Designing a minibinder against a universal stress protein

A tyrosine near the start of a target helix marks this site on a universal stress protein. Both helices of the starting design, a 64-residue minibinder, lie against it.

Target sequence: MGKIKKILFCTDFSNNSNWAFSYAVDLAKIYRAFLYIIHVISKGEYLDHISIYIPPDVYKKIEEENERYINESFKENCLPQLGDYKDYEFIIKQGTPFVEIIKFAKEKKVDIIMMGTHGKTALTHVLFGSTAENVVRKAPCPVLTIRHPSKQIDI

Starting design: QDEFDRPEKEFLKVMDETSKKYKKLLREHPEKREEIEEAQEDQRRQQLMEFKIVERVYKEEEGQ

Predicted starting complex, target first:
């Protein structure tokens, strides 16, 4: 009957991810599946640049504050969409996004990975490596990518 | 300037470097303008979020 009992949704709290999350909640409700919601903290360009100037104990405080910010982002962007659905867990990891996503998917034996992508898929890998591209290529299970409706400018 | 000004100084430097990167991308790929501008905004948003976090920690250190 239902093959989907564990769903892994990956978020970076972008507009694409927040839009895609509604589909993950819908699928979780339809299948009565447990919904893992993962965010992977990776150093962006500013943190990577400034980290050499920061003592380790101050950097630890920055990591703690970053986790606080991430939990606030979950409360603002994901929690309202969950509504009354209670079969979920929010997971914060640190590292390379696609690596941590795939590792978690294997560990929990998730049945499907869901994630948003850019609205214009052809450009994503030209400008920078895409988490979605790597997850699709390397995942141990089906991957459902959900594209935000493009901002088609009808002029 | 003292060491508490360094987060802002380095933030402005990174923002300038990012602006130059996307200016070059727009020049090299004019047909992809909308996509490049979206990527630029996403990166600016992450840089600003990171700066606010560092600034909050430094403000806490100052206020203690």
């Amino acid at each position: 009957m239902g093959k989907i009992k564990k769903i892994l949704f990956c978020t970076d709290f972008s507009n694409n991810s927040n839009w895609a999350f509604s589909y993950a909640v819908d699928l979780a409700k339809i299948y009565r599946a447990f919904l893992y919601i993962i965010h992977v903290i990776s150093k962006g360009e500013y943190l990577d640049h400034i980290s050499i100037y920061i003592p380790p104990d101050v950097y630890k405080k920055i990591e703690e504050e970053n986790e606080r910010y991430i939990n606030e982002s979950f409360k603002e962007n994901c929690l309202p969409q969950l509504g009354d659905y209670k079969d979920y867990e929010f997971i914060i990891k640190q590292g390379t996004p696609f690596v941590e996503i795939i590792k978690f998917a294997k560990e929990k034996k998730v049945d499907i990975i869901m994630m948003g992508t850019h609205g214009k898929t052809a450009l994503t890998h030209v400008l920078f490596g895409s988490t979605a591209e790597n997850v699709v290529r390397k995942a141990p299970c089906p991957v459902l990518t959900i594209r935000h409706p493009s901002k088609q400018i009808d002029i | 300037q003292d060491e508490f000004d360094r987060p802002e100084k380095e933030f402005l430097k990174v923002m300038d470097e990012t602006s130059k990167k996307y200016k070059k991308l727009l020049r090299e790929h004019p047909e992809k303008r909308e996509e490049i501008e979206e990527a630029q905004e996403d990166q600016r948003r992450q840089q600003l979020m990171e700066f606010k976090i560092v600034e909050r920690v430094y403000k806490e250190e100052e206020g203690q």

All structures and effects on binding here come from a model's predictions, not from measurements. Each step edits the working design, meaning the best binder so far.

Step 1. Problem: What does E34D do in the binder's second helix? Solution: The modelled interface improves, and the edit is kept. Glutamate had no steady partner, whereas the shorter aspartate rests against target L123 and V126. The pose shifts and binder E38 reaches target T121, A122 and G129, so the benefit may be partly indirect.

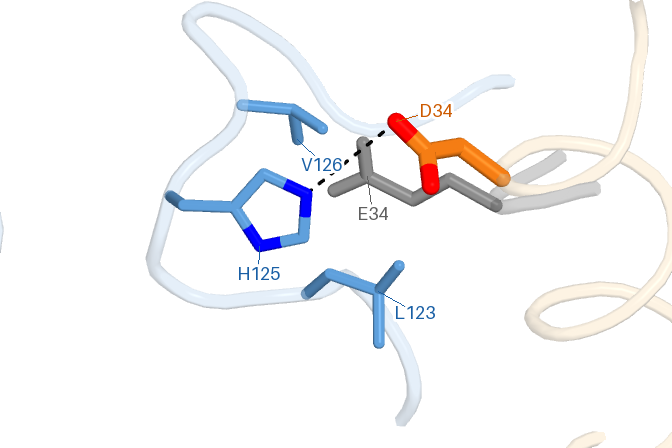
E34D near target L123, H125 and V126, with the old binder laid onto the new pose, the old side chain gray, the new one orange and target residues blue. Here and below, any dashes link polar atoms that lie close in one sampled model; the text follows the consensus of the predictions, so the two can differ.

Step 2. Problem: How do E10P, F11L, E41R and Q46I fare? Solution: This variant is far less likely to bind, by the model, and is dropped. Binder E10 hydrogen-bonded to target H49 and lay against I50 and Y53, but proline only grazes the target and may distort the first helix. The other three positions keep their partners, making E10P a plausible but unproven cause.

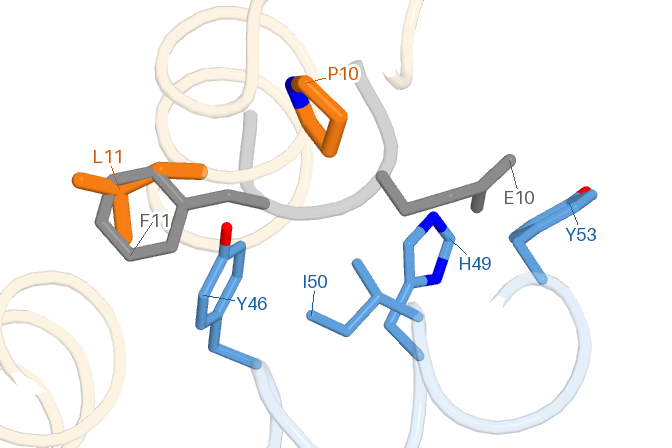
E10P and F11L beside target Y46, H49, I50 and Y53.

Step 3. Problem: What follows from F11Y, I53L, V57D and E61R? Solution: The modelled interface deteriorates sharply, so the working design stands. In a shifted pose, binder position 57 trades packing against target K61 and I62 for a V58 contact and a salt bridge to K61. Binder position 61 switches its bridge from target K61 to target D57, and binder L53 touches only I62. The new charge pairs may not repay the lost packing.

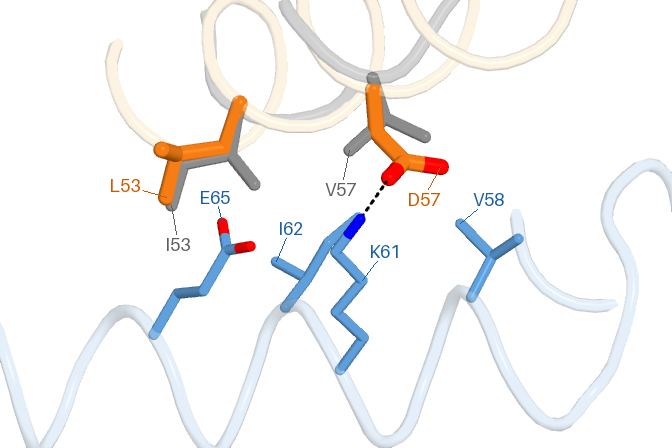
V57D and I53L near target V58, K61, I62 and E65, with the old binder laid onto the new pose.

Step 4. Problem: What happens with E17R, K21R and M49H? Solution: Binding becomes more likely, by the model, and all three carry forward. The old side chains made little contact. Now both arginines on the first helix form salt bridges with target E45, while binder H49 hydrogen-bonds to target N66 and leans on Y69. Either patch could supply the gain.

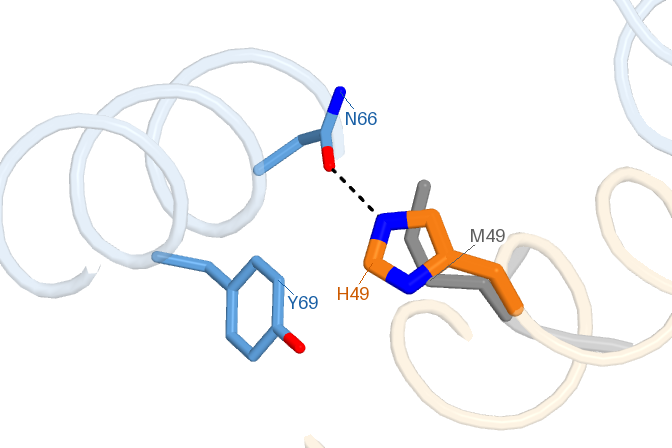
M49H beside target N66 and Y69.

Step 5. Problem: Does E37N matter? Solution: The modelled interface is essentially unchanged, and the edit is not kept. Binder E37 only brushed target L123 and asparagine finds no steady partner, so there was probably little to lose.

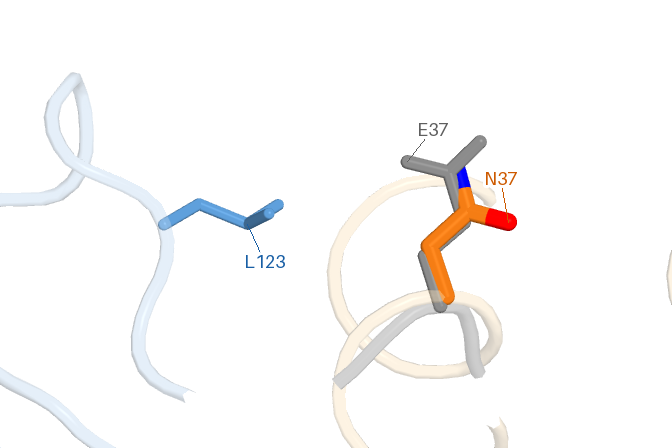
E37N near target L123.

Step 6. Problem: What does V14F do in the first helix? Solution: The modelled interface deteriorates, and valine stays. Both side chains touch target E45, Y46 and H49, but with phenylalanine, binder R17 loses its bridge to E45 and binder E38 loses packing against target G129 and S130. The ring may be too bulky to leave the rest undisturbed.

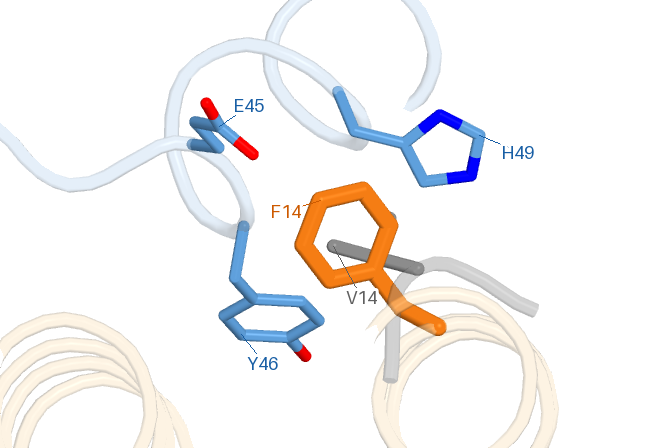
V14F against target E45, Y46 and H49.

Step 7. Problem: How do F11Y, E38M, E41R and Y58I fare? Solution: By the model, binding is about as likely as before, and none is kept. Binder M38 gives up hydrogen bonds to target S130 but gains nonpolar contact with L123, which binder R41 also reaches. Binder Y11 still meets target Y46, while I58 loses target V58. Gains and losses may cancel.

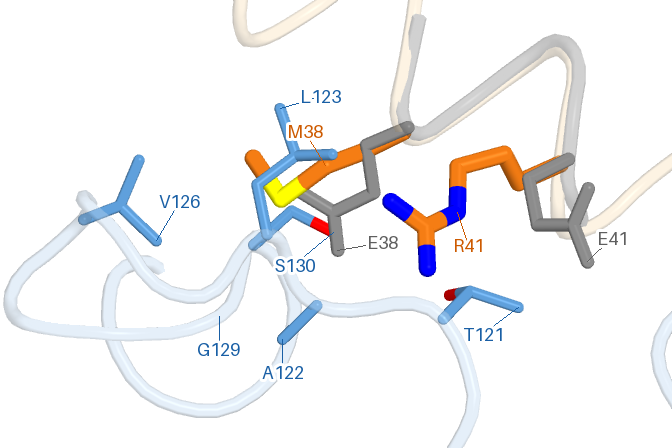
E38M and E41R near target T121, A122, L123 and S130.

Step 8. Problem: What comes of P7L, Q43E, Q46H and H49Q? Solution: The design is less likely to bind, by the model, and is set aside. Binder L7 adds packing against target I50 and I54, but binder E43 puts a negative charge beside target E45, and Q49 lacks histidine's hydrogen bond to target N66. The pose shifts, and binder D34 loses target L123 and H125. Repulsion and lost bonds may outweigh the added packing.

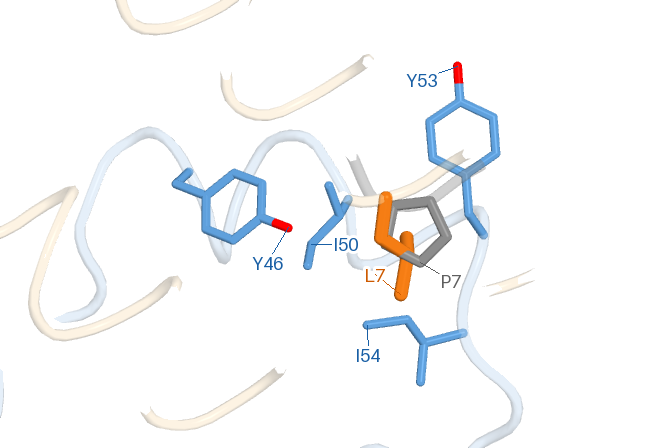
P7L beside target Y46, I50, Y53 and I54.

Step 9. Problem: What is the effect of T18N, F51M and I53S? Solution: The modelled interface deteriorates greatly, and all three are discarded. Binder I53 packed against target I62, E65 and N66, whereas serine offers only a hydrogen bond to N66. Binder M51 still touches target Y46, though without an aromatic ring, and N18 remains marginal. Lost hydrophobic surface is a likely explanation.

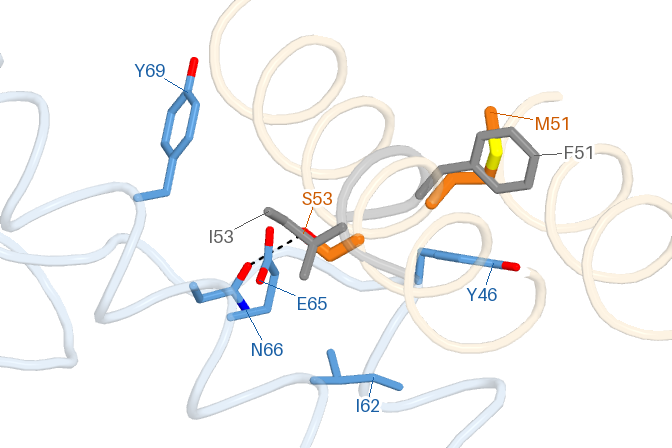
I53S and F51M near target Y46, I62, E65 and N66.

Step 10. Problem: What happens with E3Q, P7L and Q43K? Solution: The modelled interface improves, and this becomes the working design. Binder L7 keeps the backbone hydrogen bond to target Y46 and again adds I50 and I54, natural partners for leucine. Binder Q3 has no steady contact, and binder K43 only skims target E45. Compared with step 8, a positive charge may suit this acidic neighbour better, though no edit is isolated.

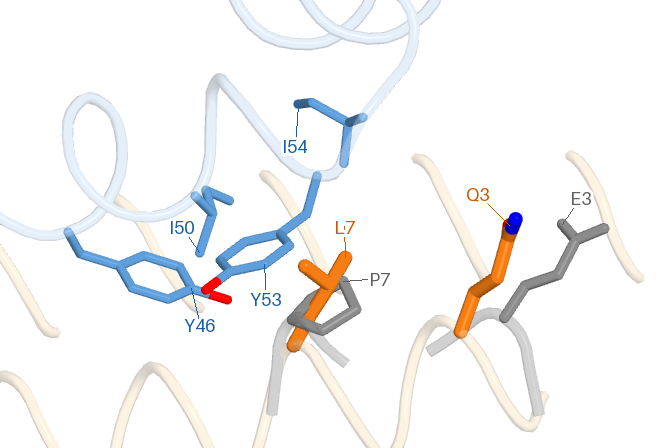
P7L and E3Q near target Y46, I50, Y53 and I54.

Step 11. Problem: How do E10A, Q47D, V54R and V57I fare? Solution: Binding is far less likely, by the model, and the edits are dropped. No reliable pose emerges, so only the old contacts offer clues. Binder V54 sat against target Y46 and I62, a hydrophobic spot probably ill suited to arginine, and Q47D would bring an acid near target E45.

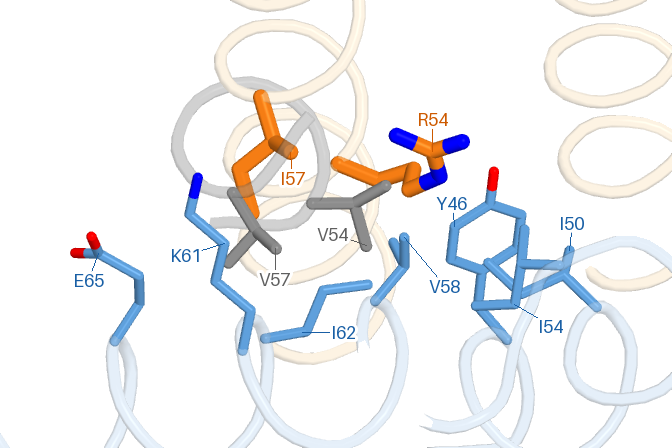
V54R and V57I with target Y46, K61, I62 and E65.

Step 12. Problem: What do I53M, Y58F and E60M do? Solution: The modelled interface holds about level, and the working design stays. Binder M53 loses target I62 but keeps E65, N66 and Y69, while F58 retains target V58. E60M removes a like charge near target E65, perhaps offsetting the lost packing.

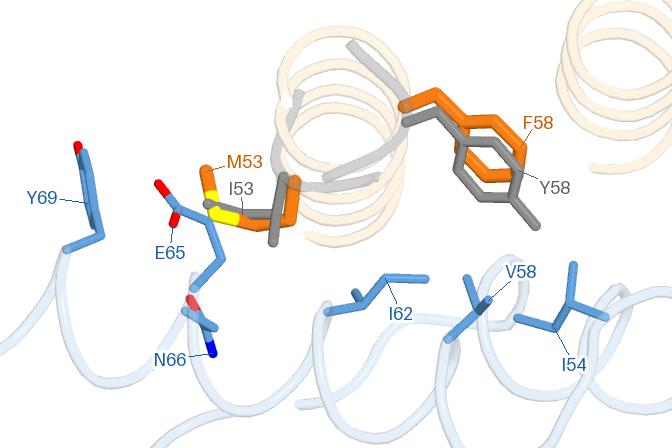
I53M and Y58F near target V58, I62, E65 and Y69.

Step 13. Problem: What follows from D42A, Q46E, Q47P and R56N? Solution: The variant is much less likely to bind, by the model, and is not kept. It cannot be placed on the target with confidence. Binder D42 had hydrogen-bonded to target T121, Q47 to the backbone of target E45, and R56 had a salt bridge to target E65. Besides removing those side chains, the edits insert a proline that may kink the second helix.

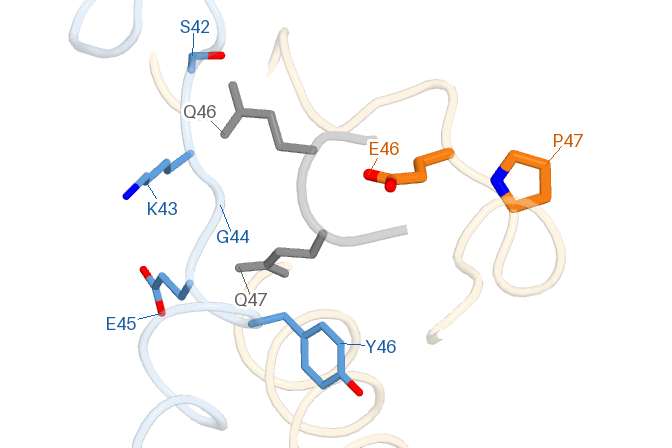
Q46E and Q47P near target S42 through Y46, with the variant laid onto the earlier design's pose.

Step 14. Problem: Does E50D matter? Solution: The modelled interface deteriorates, so glutamate remains. Binder E50 hydrogen-bonds to the backbone of target G44, Y46 and L47, at a helix start where exposed amide groups typically welcome a carboxylate. Aspartate merely touches L47. It has the same charge but is apparently too short.

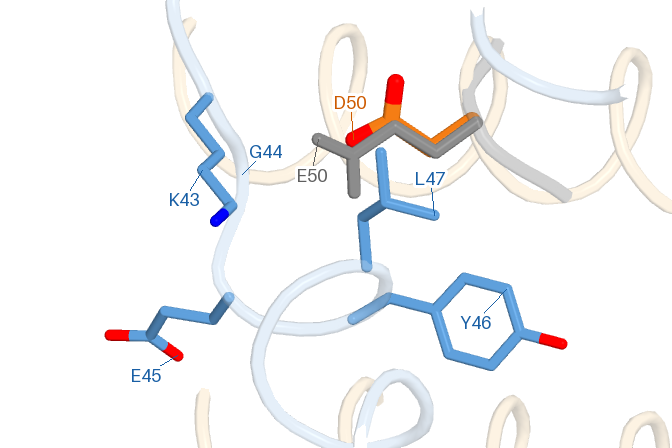
E50D beside target G44, Y46 and L47.

Step 15. Problem: What comes of Q1S, F11Y, E35K and I53L? Solution: The design is more likely to bind, by the model, and all four are kept. Binder S1 makes no steady contact, Y11 stays on target Y46, and K35 just reaches target E133. Binder L53 keeps target I62, E65 and N66 but loses Y69, and binder E37 gains a hydrogen bond to target H125. These contacts do not clearly explain the gain, but the result suggests that V57D or E61R drove the loss in step 3.

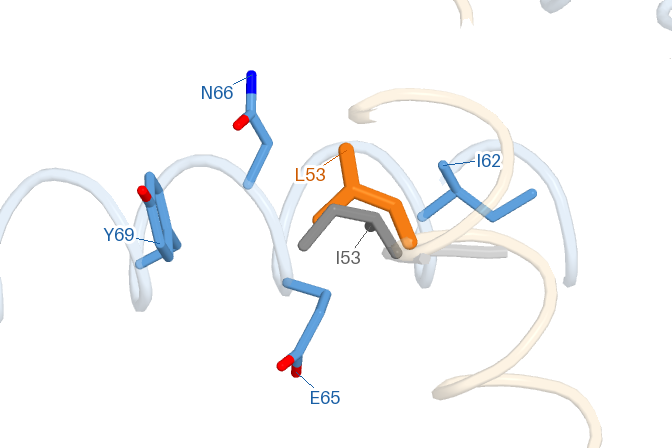
I53L beside target I62, E65, N66 and Y69.

Step 16. Problem: What is the effect of E38S, Q47F and V57D? Solution: By the model, binding becomes far less likely, and the working design is retained. There is no trustworthy pose to inspect. The edits remove side chains that hydrogen-bonded to target S130 and the E45 backbone. As in step 3, an acid also replaces the valine against target K61 and I62, which may contribute again.

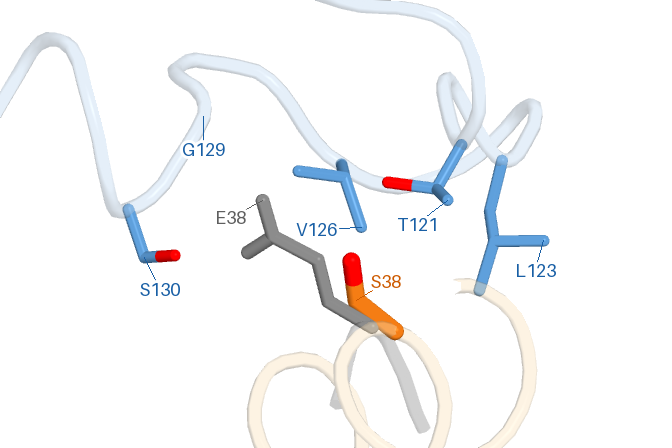
E38S near target G129 and S130, with the variant laid onto the earlier design's pose.

The best design is the one from step 15, carrying Q1S, E3Q, P7L, F11Y, E17R, K21R, E34D, E35K, Q43K, M49H and I53L. By the model, it is far more likely to bind than the starting design, and its interface is predicted with confidence.

Final design: SDQFDRLEKEYLKVMDRTSKRYKKLLREHPEKRDKIEEAQEDKRRQQLHEFKLVERVYKEEEGQ

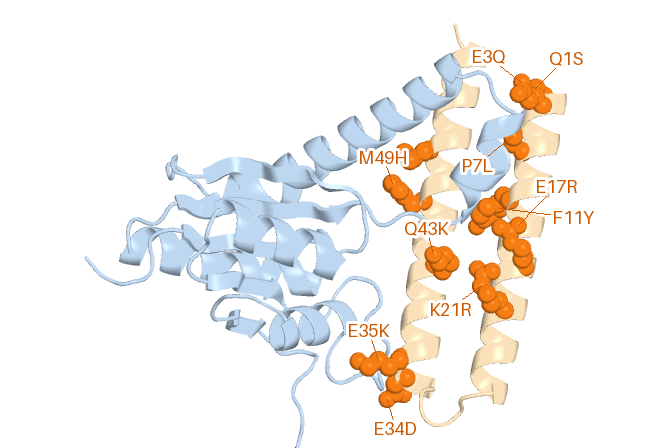
The whole final complex, with the target pale blue, the binder pale orange and side chains that differ from the start as orange spheres.

The predictions favor a binder that surrounds target Y46 with largely nonpolar side chains: aromatic rings at binder positions 11 and 51, and compact valines at 14 and 54. Binder L7 extends this packing to target I50 and I54, while a sizeable nonpolar residue at binder position 53 and valine at 57 cover target I62.

Among polar contacts, they favor a glutamate at binder position 50, long enough to reach the target backbone, and arginines at 17 and 21 facing target E45. Binder E10, Q47 and H49 supply hydrogen bonds, and D34 and E38 engage the target from H125 to S130.

The predictions disfavor a bulky ring at binder position 14 and a shorter acid at 50. Less certainly, since these edits came in groups, they also disfavor prolines at 10 and 47, acids at 43, 47 and 57, serine at 53 and arginine at 54.